# Minibinder variants against Rothia shikimate kinase

The target was shikimate kinase from Rothia.

Target sequence: MQEGFLDRQRPIIMIGPMAAGKSYIGSHLARFYGYKFIDADTYFVEKFGPIPDFFREHGEAAFRRAETEVIREVLESPAFRNCIFSLGGGAPMTDSVAEMLRGETVIYVQVDAETVRPRIEGNKTRPLLQPNPVQRWKEIMNDRRSRYEELASYVLDARGNPGISQMTAEIQQFILSRKTRSSK

Starting binder: NEYPDVDPEELLWFFLDRLLDYEMAKGVSLSEIRDKIYDALRHPENYSDKDVYDILTEAYEALQQ

Modelled complex:
Amino acid sequence: MQEGFLDRQRPIIMIGPMAAGKSYIGSHLARFYGYKFIDADTYFVEKFGPIPDFFREHGEAAFRRAETEVIREVLESPAFRNCIFSLGGGAPMTDSVAEMLRGETVIYVQVDAETVRPRIEGNKTRPLLQPNPVQRWKEIMNDRRSRYEELASYVLDARGNPGISQMTAEIQQFILSRKTRSSK
Amino acid sequence: NEYPDVDPEELLWFFLDRLLDYEMAKGVSLSEIRDKIYDALRHPENYSDKDVYDILTEAYEALQQ
């Protein structure tokens, strides 16, 4: 009998800005290394129904409160052990969410404007003057970067589009190193 | 107020993020829906709140496929 099979890893949380690829990286990490994968917005839909309908009926403030309860359930329930849990880009800005994440294993997927530009703009050759989606991305990132950095247990450098095998192996190595330290 | 406590620009960015993440994760393109979001962001004067909500509903439905 192997003792490690009875211990269950607390959720590994993925955070980062729009177009960072949190679910892409998180789902591959889960598939490659045997975790479950949970996207917070997908689980929100399971509990509360379509997000556009929720916004229409209740507004953004109610959405953020319900989002907080979804995140709390995932973090507190034993049913969600051994999972990779990706959050929407705005969720860490909610103070109660940020407080719940302190002390958890949080991976910040770091990107820059040059890395996300092709994802956001595609191959457009005649950009309109306003709004500039990449400029808006930079503004949102300036507002959020310090919170992502504050919460991060590990910063995954995803700038320049590293290979998915490299990125997931890097995260897995960090997860394993953290379990070794916490067992002390 | 038909859509209380809702900033249309923030909603469009929210769903743009979901579309991009889905496209990356699934290896598919949803560019037609993204282009509608981009147009609404670039030309907000052409879109009522209902028009924005209709785009967001279409984006949501695309994510379910």

All structures and changes in binding described here were computed predictions, not laboratory measurements.

## Round 1: Asp17Met

Asp17, in the binder's first helix, lay against target Met18 and hydrogen-bonded to the backbone of target Ala19. Methionine was predicted to be severely damaging, so the starting design remained the reference. The variant could not be placed reliably on the target. Losing a charged hydrogen-bond acceptor probably cost more than extra hydrophobic surface could repay.

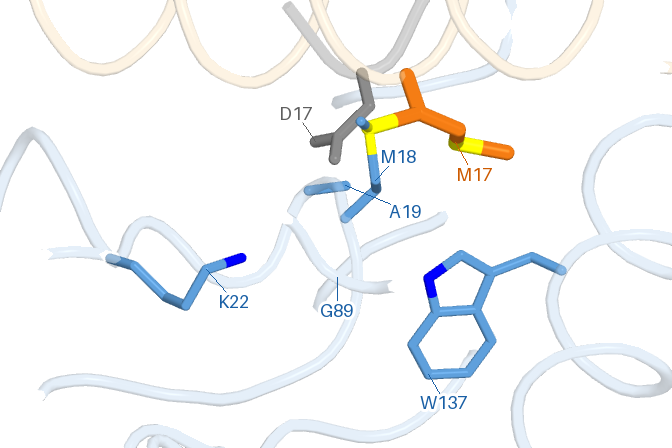
Asp17Met near target Met18, Ala19 and Lys22, with the old side chain in gray, the new one in orange and target residues in blue. Only one of the repeated predictions is pictured each time, with dashes for its possible hydrogen bonds; the text follows the consensus of the predictions, so the two can differ.

## Round 2: Asp17Asn

The same aspartate, beside target Met18 and Ala19, became its uncharged amide counterpart. Predicted affinity fell steeply, and the reference was kept. Again no dependable binding mode emerged. Since asparagine has nearly the same shape and can still form hydrogen bonds, the negative charge was probably what mattered.

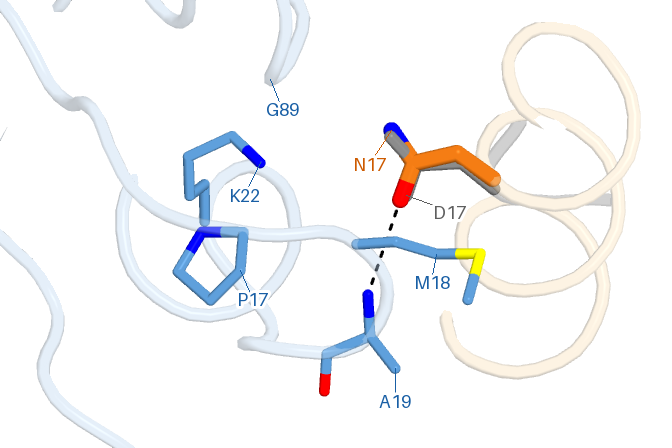
Asp17Asn with target Met18, Ala19 and Lys22.

## Round 3: Asp21Tyr

One turn along helix 1, binder Asp21 hydrogen-bonded to the side chain and backbone of target Ser23, close to the like charge of target Asp39. The tyrosine variant was expected to be a weaker binder and was dropped. Its placement was uncertain, but a bulky ring may have fitted poorly into this polar site, outweighing any relief from repulsion.

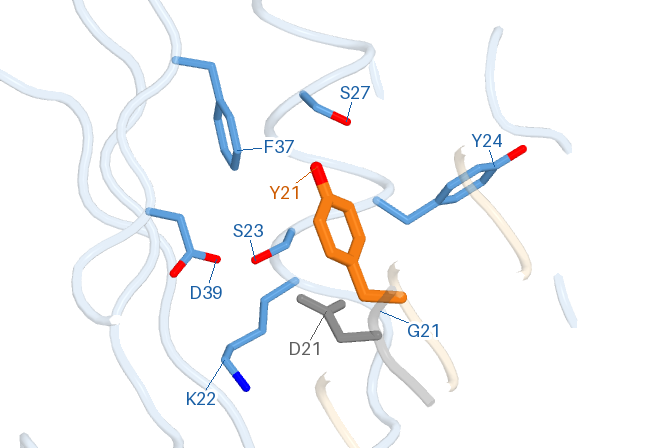
Asp21Tyr beside target Lys22, Ser23 and Asp39.

## Round 4: Asp17Leu

Leucine replaced the binder aspartate that touched target Met18 and Ala19. The mutation was predicted to be highly deleterious and was not kept. No convincing complex was modelled. Leucine branches like aspartate but is nonpolar, which again suggested that shape alone was insufficient.

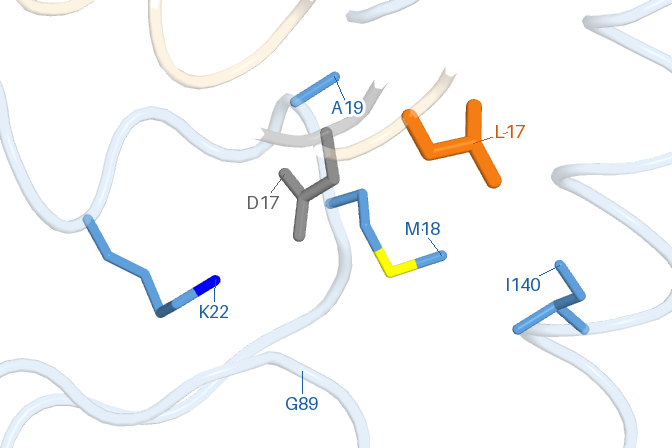
Asp17Leu near target Met18, Ala19 and Lys22.

## Round 5: Arg42Met

Arg42, in binder helix 2, rested against target Leu128, Gln130 and Pro131. Methionine was predicted to be neutral, and the reference stood. It touched target Pro131 and Pro133, while binder Tyr38 lost its hydrogen bond to the backbone of target Ile120. A long nonpolar chain could apparently supply much of arginine's packing.

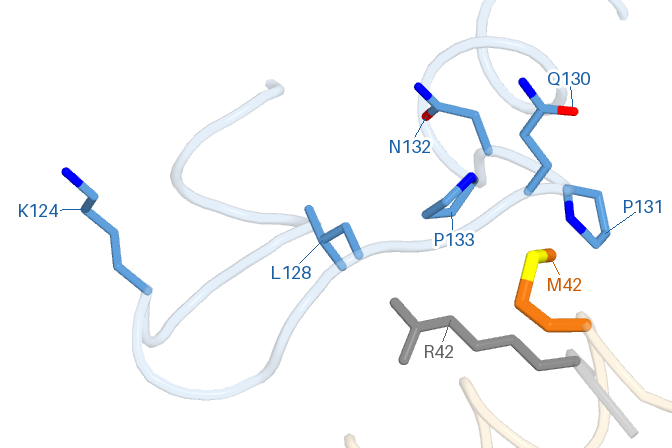
Arg42Met with target Leu128, Gln130, Pro131 and Pro133.

## Round 6: Leu11Val+Thr57Asp

Leu11 in helix 1 contacted target Phe55, and Thr57 in helix 3 only grazed target Pro52. Predicted affinity rose sharply, and this variant became the reference.

Val11 kept the contact with target Phe55, and Asp57 formed a salt bridge with target Arg56 despite lying near target Asp53. Binder Pro4, Val6 and Glu10 also gained contacts with target His58, Gly59 and Glu60, respectively. The new charge pair may have helped, as may a closer approach allowed by the smaller valine, but neither mutation was tested alone.

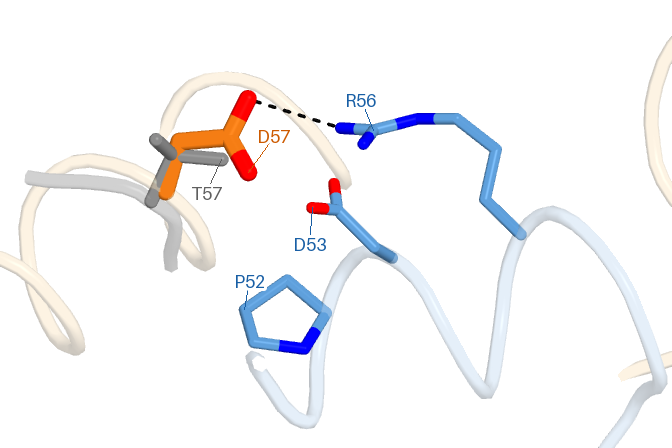
Thr57Asp beside target Pro52, Asp53 and Arg56.

## Round 7: Met24Glu+Arg42Asn

Met24 in helix 1 lay against target Gly21, Tyr24 and Arg119. Binder Arg42 touched target Gln130 and Pro131, hydrogen-bonding to the former's backbone. The pair was predicted to be very damaging and was discarded.

Of its position's contacts, Glu24 retained only target Tyr24, and Asn42 scarcely reached the target. Reduced packing at either site could explain the result, which came despite a new salt bridge from binder Glu10 to target Arg64.

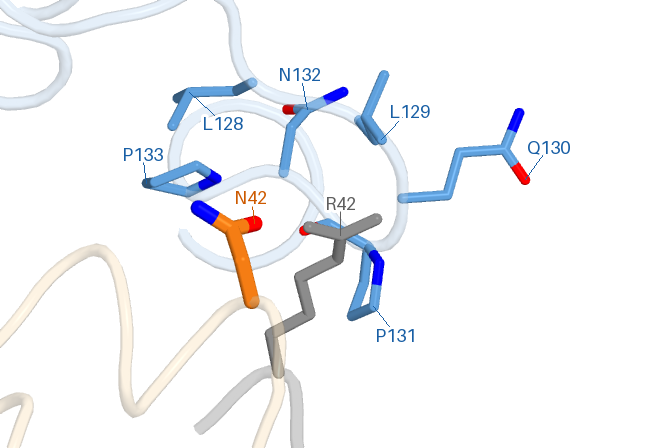
Arg42Asn near target Gln130, Pro131 and Pro133.

## Round 8: Tyr53Gln

Tyr53 in helix 3 sat against target Phe55 and Arg56 and hydrogen-bonded to the Phe55 backbone. With glutamine, the design was expected to be a much weaker binder, so tyrosine stayed.

Gln53 still touched target Arg56 and bonded to the backbone of target Pro52. However, binder Asp57 lost its salt bridge, and binder Trp13 lost contact with target Ile140. The aromatic ring probably provided a broad, rigid surface that a flexible amide could not.

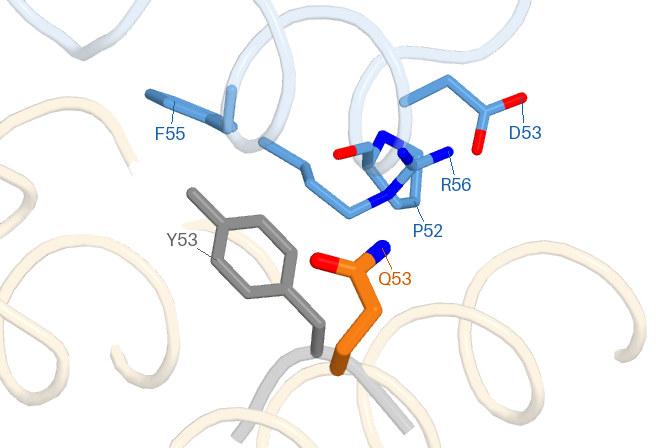
Tyr53Gln with target Pro52, Phe55 and Arg56.

## Round 9: Asp17Met

In the current reference, binder Asp17 touched target Met18 and hydrogen-bonded to the backbone of target Gly89. Methionine was again predicted to be strongly deleterious and was rejected. No reliable complex resulted, suggesting that the gains of round 6 could not compensate for the missing carboxylate.

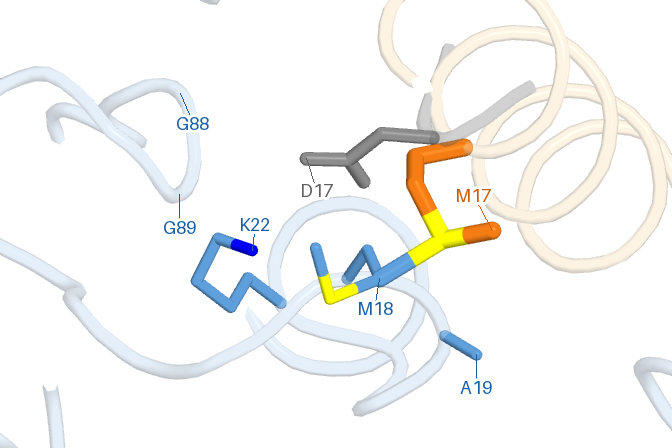
Asp17Met beside target Met18, Lys22 and Gly89.

## Round 10: Val6His+Tyr38Phe

Val6, in the binder's opening loop, touched target Gly59. Tyr38 in helix 2 contacted target Pro133 and hydrogen-bonded to the backbone of target Ile120. Predicted affinity fell, leaving the reference unchanged.

His6 made no lasting contact, and Phe38 lay against target Ile120 and Glu121, with no hydroxyl to form the bond. Binder Glu10 and Leu20 also parted from target Glu60 and Ile120, respectively. Either mutation could have been responsible.

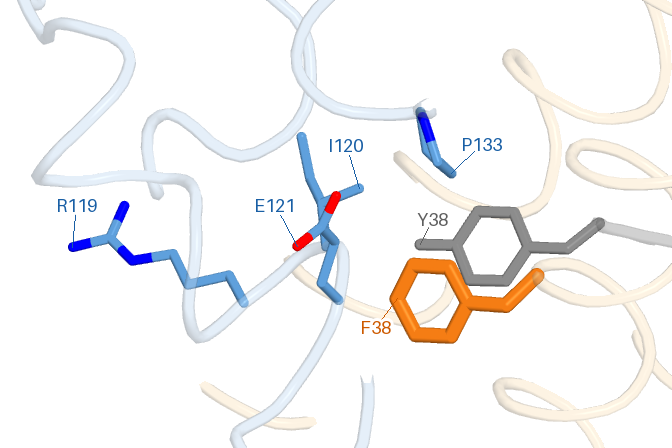
Tyr38Phe near target Ile120, Glu121 and Pro133.

## Round 11: Phe15Tyr

Phe15 in helix 1 nestled against target Ile51, Pro52 and Phe55. Adding a hydroxyl was predicted to be damaging, and phenylalanine was retained. Tyr15 kept the first two contacts but lost target Phe55, and binder Arg42 no longer packed against target Gln130. This hydrophobic patch probably accommodated the longer, polar-tipped ring less well.

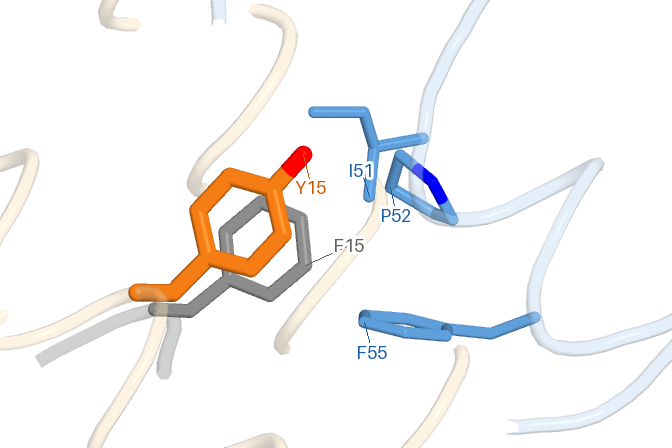
Phe15Tyr with target Ile51, Pro52 and Phe55.

## Round 12: Asp5Asn+Leu41Met

Asp5 in the opening loop only brushed target Gly59 and Glu60, as Leu41 in helix 2 did target Pro131. The variant was expected to be a far weaker binder and was set aside. Asn5 had no stable partner, and Met41 remained marginal. Binder Asp17 lost its hydrogen bond to target Gly89, but contacts at the mutated positions did not explain so large an effect.

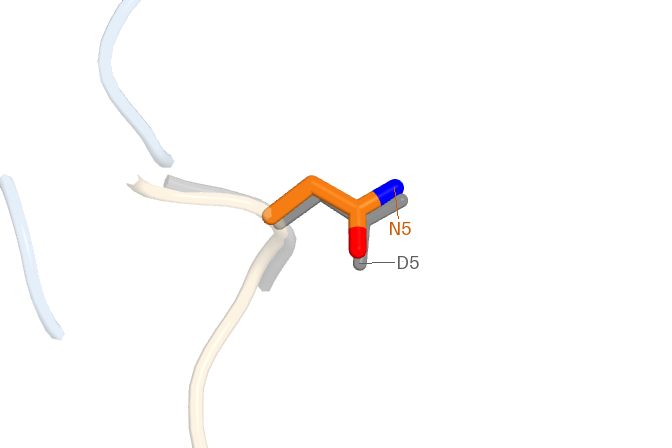
Asp5Asn, with no target residue near enough to be drawn.

## Round 13: Asp17Glu+Asp49Arg

Binder Asp17 engaged target Met18 and the Gly89 backbone, whereas Asp49 in helix 3 had no persistent target contact. The combination was predicted to be tolerated, with about the same affinity, and did not replace the reference.

Glu17 preserved both interactions, and both it and binder Asp21 gained salt bridges to target Lys22. Arg49 stayed unengaged. Losses elsewhere included the bond from binder Asp21 to the backbone of target Ser23. Position 17 seemed able to accept extra length if the charge remained.

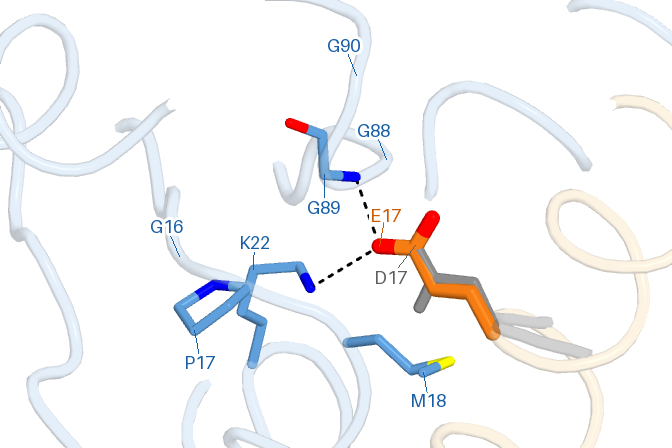
Asp17Glu beside target Met18, Lys22 and Gly89.

## Round 14: Arg34Phe+Tyr53Asp

Arg34 in helix 2 hydrogen-bonded to the backbone of target Ile120, and binder Tyr53 engaged target Phe55 and Arg56. Predicted affinity fell a long way, and neither mutation was kept. The binder could not be positioned with confidence. Losing the ring at position 53 was a plausible cause, given round 8, but losing the arginine may also have contributed.

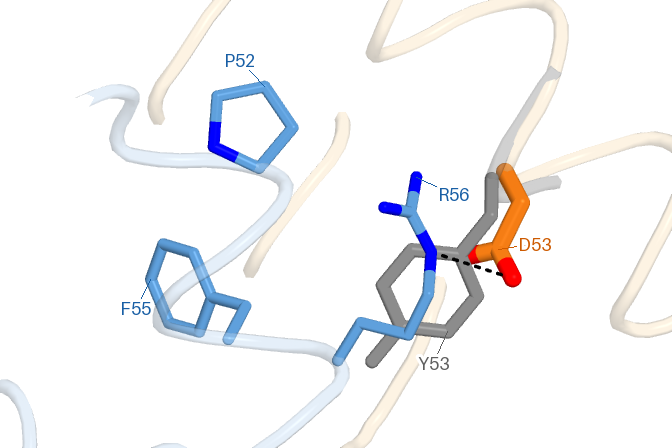
Tyr53Asp near target Pro52, Phe55 and Arg56.

## Round 15: Tyr53Phe

Binder Tyr53 held its ring against target Phe55 and Arg56 and hydrogen-bonded to the Phe55 backbone. Phenylalanine was predicted to be highly advantageous and entered the reference.

Phe53 contacted target Pro52 as well as Phe55 and Arg56. Binder Val11 reached target Glu60, while binder Pro4 lost its contacts with target Arg56, His58 and Gly59. The hydrogen bond appeared dispensable, and the ring may have settled better without its hydroxyl.

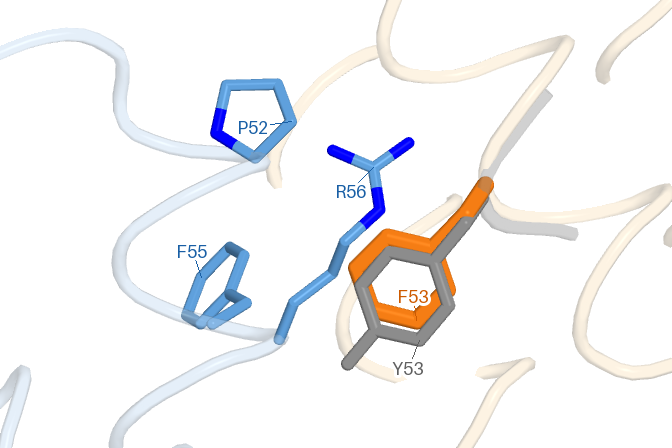
Tyr53Phe with target Pro52, Phe55 and Arg56.

## Round 16: Tyr3Gln+Asp17Asn

Tyr3 in the opening loop leaned on target Arg56, and binder Asp17 engaged target Met18 and Gly89. Together the mutations were predicted to be severely deleterious, so the reference held.

Gln3 made no consistent contact, and Asn17 kept target Met18 but lost the Gly89 hydrogen bond. Among other shifts, binder Phe53 left target Pro52. Round 2 pointed to the lost charge as a likely cause, although a cost from Tyr3Gln could not be excluded.

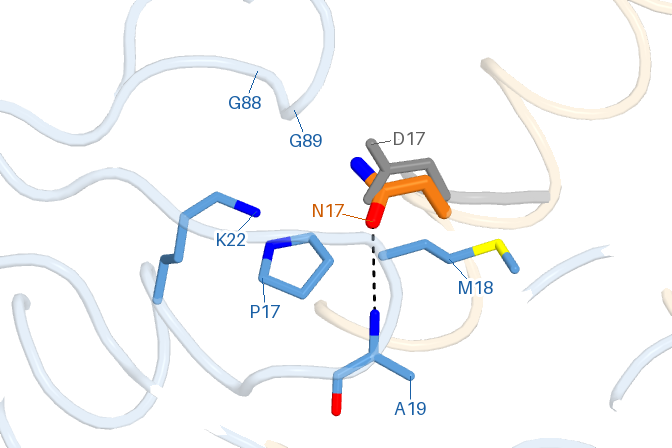
Asp17Asn beside target Met18, Lys22 and Gly89.

## Round 17: Trp13Asn+Tyr60Glu

Trp13 in helix 1 contacted target Met18, Pro133, Arg136 and Ile140, and Tyr60 in helix 3 lay over target Val45, Pro50 and Pro52. The pair was predicted to be beneficial and was carried forward.

Asn13 hardly met the target. Binder Glu60 stayed against target Pro50 and Pro52 and hydrogen-bonded to the Ile51 backbone, while binder Asp17 gained a salt bridge to target Lys22. These polar interactions may have outweighed the lost aromatic packing, though the two mutations' contributions could not be separated.

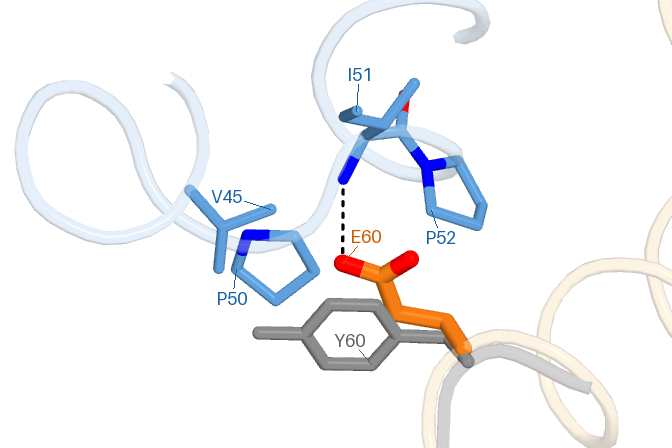
Tyr60Glu near target Val45, Pro50, Ile51 and Pro52.

## Final design and target preferences

The best design carried Leu11Val+Trp13Asn+Tyr53Phe+Thr57Asp+Tyr60Glu. It had a confidently modelled interface and was expected to be a much stronger binder than the start.

Final sequence: NEYPDVDPEEVLNFFLDRLLDYEMAKGVSLSEIRDKIYDALRHPENYSDKDVFDILDEAEEALQQ

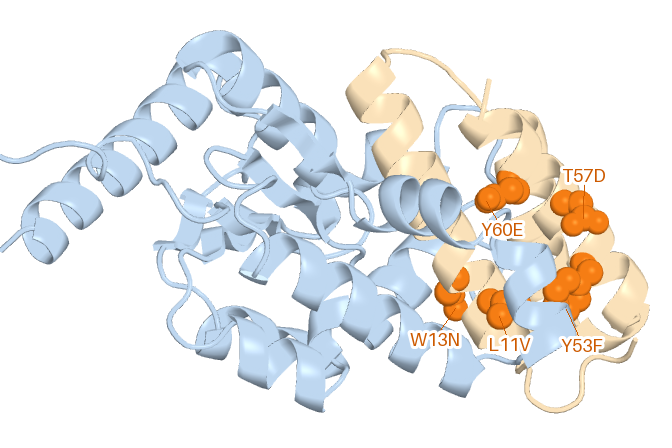
The final complex, with the target in pale blue, the binder in pale orange and side chains that differ from the start as orange spheres.

The predictions favored a carboxylate at binder position 17, facing target Lys22 and the Gly89 backbone, and aspartate over tyrosine at 21, beside target Ser23. They also favored nonpolar cover for target Ile51, Pro52 and Phe55, supplied by binder Val11, Phe14, Phe15 and Phe53, with phenylalanine preferred to tyrosine at both 15 and 53. Acidic residues at binder positions 57 and 60 appeared to suit target Arg56 and the Ile51 backbone, although each arrived with another mutation.

The changes to avoid, on these predictions, were removing the charge at 17, removing the ring at 53 and placing tyrosine at 15 or 21. Paired mutations gave more tentative grounds for keeping binder Met24 for packing, and Arg34 and Tyr38 for hydrogen bonds to the backbone of target Ile120.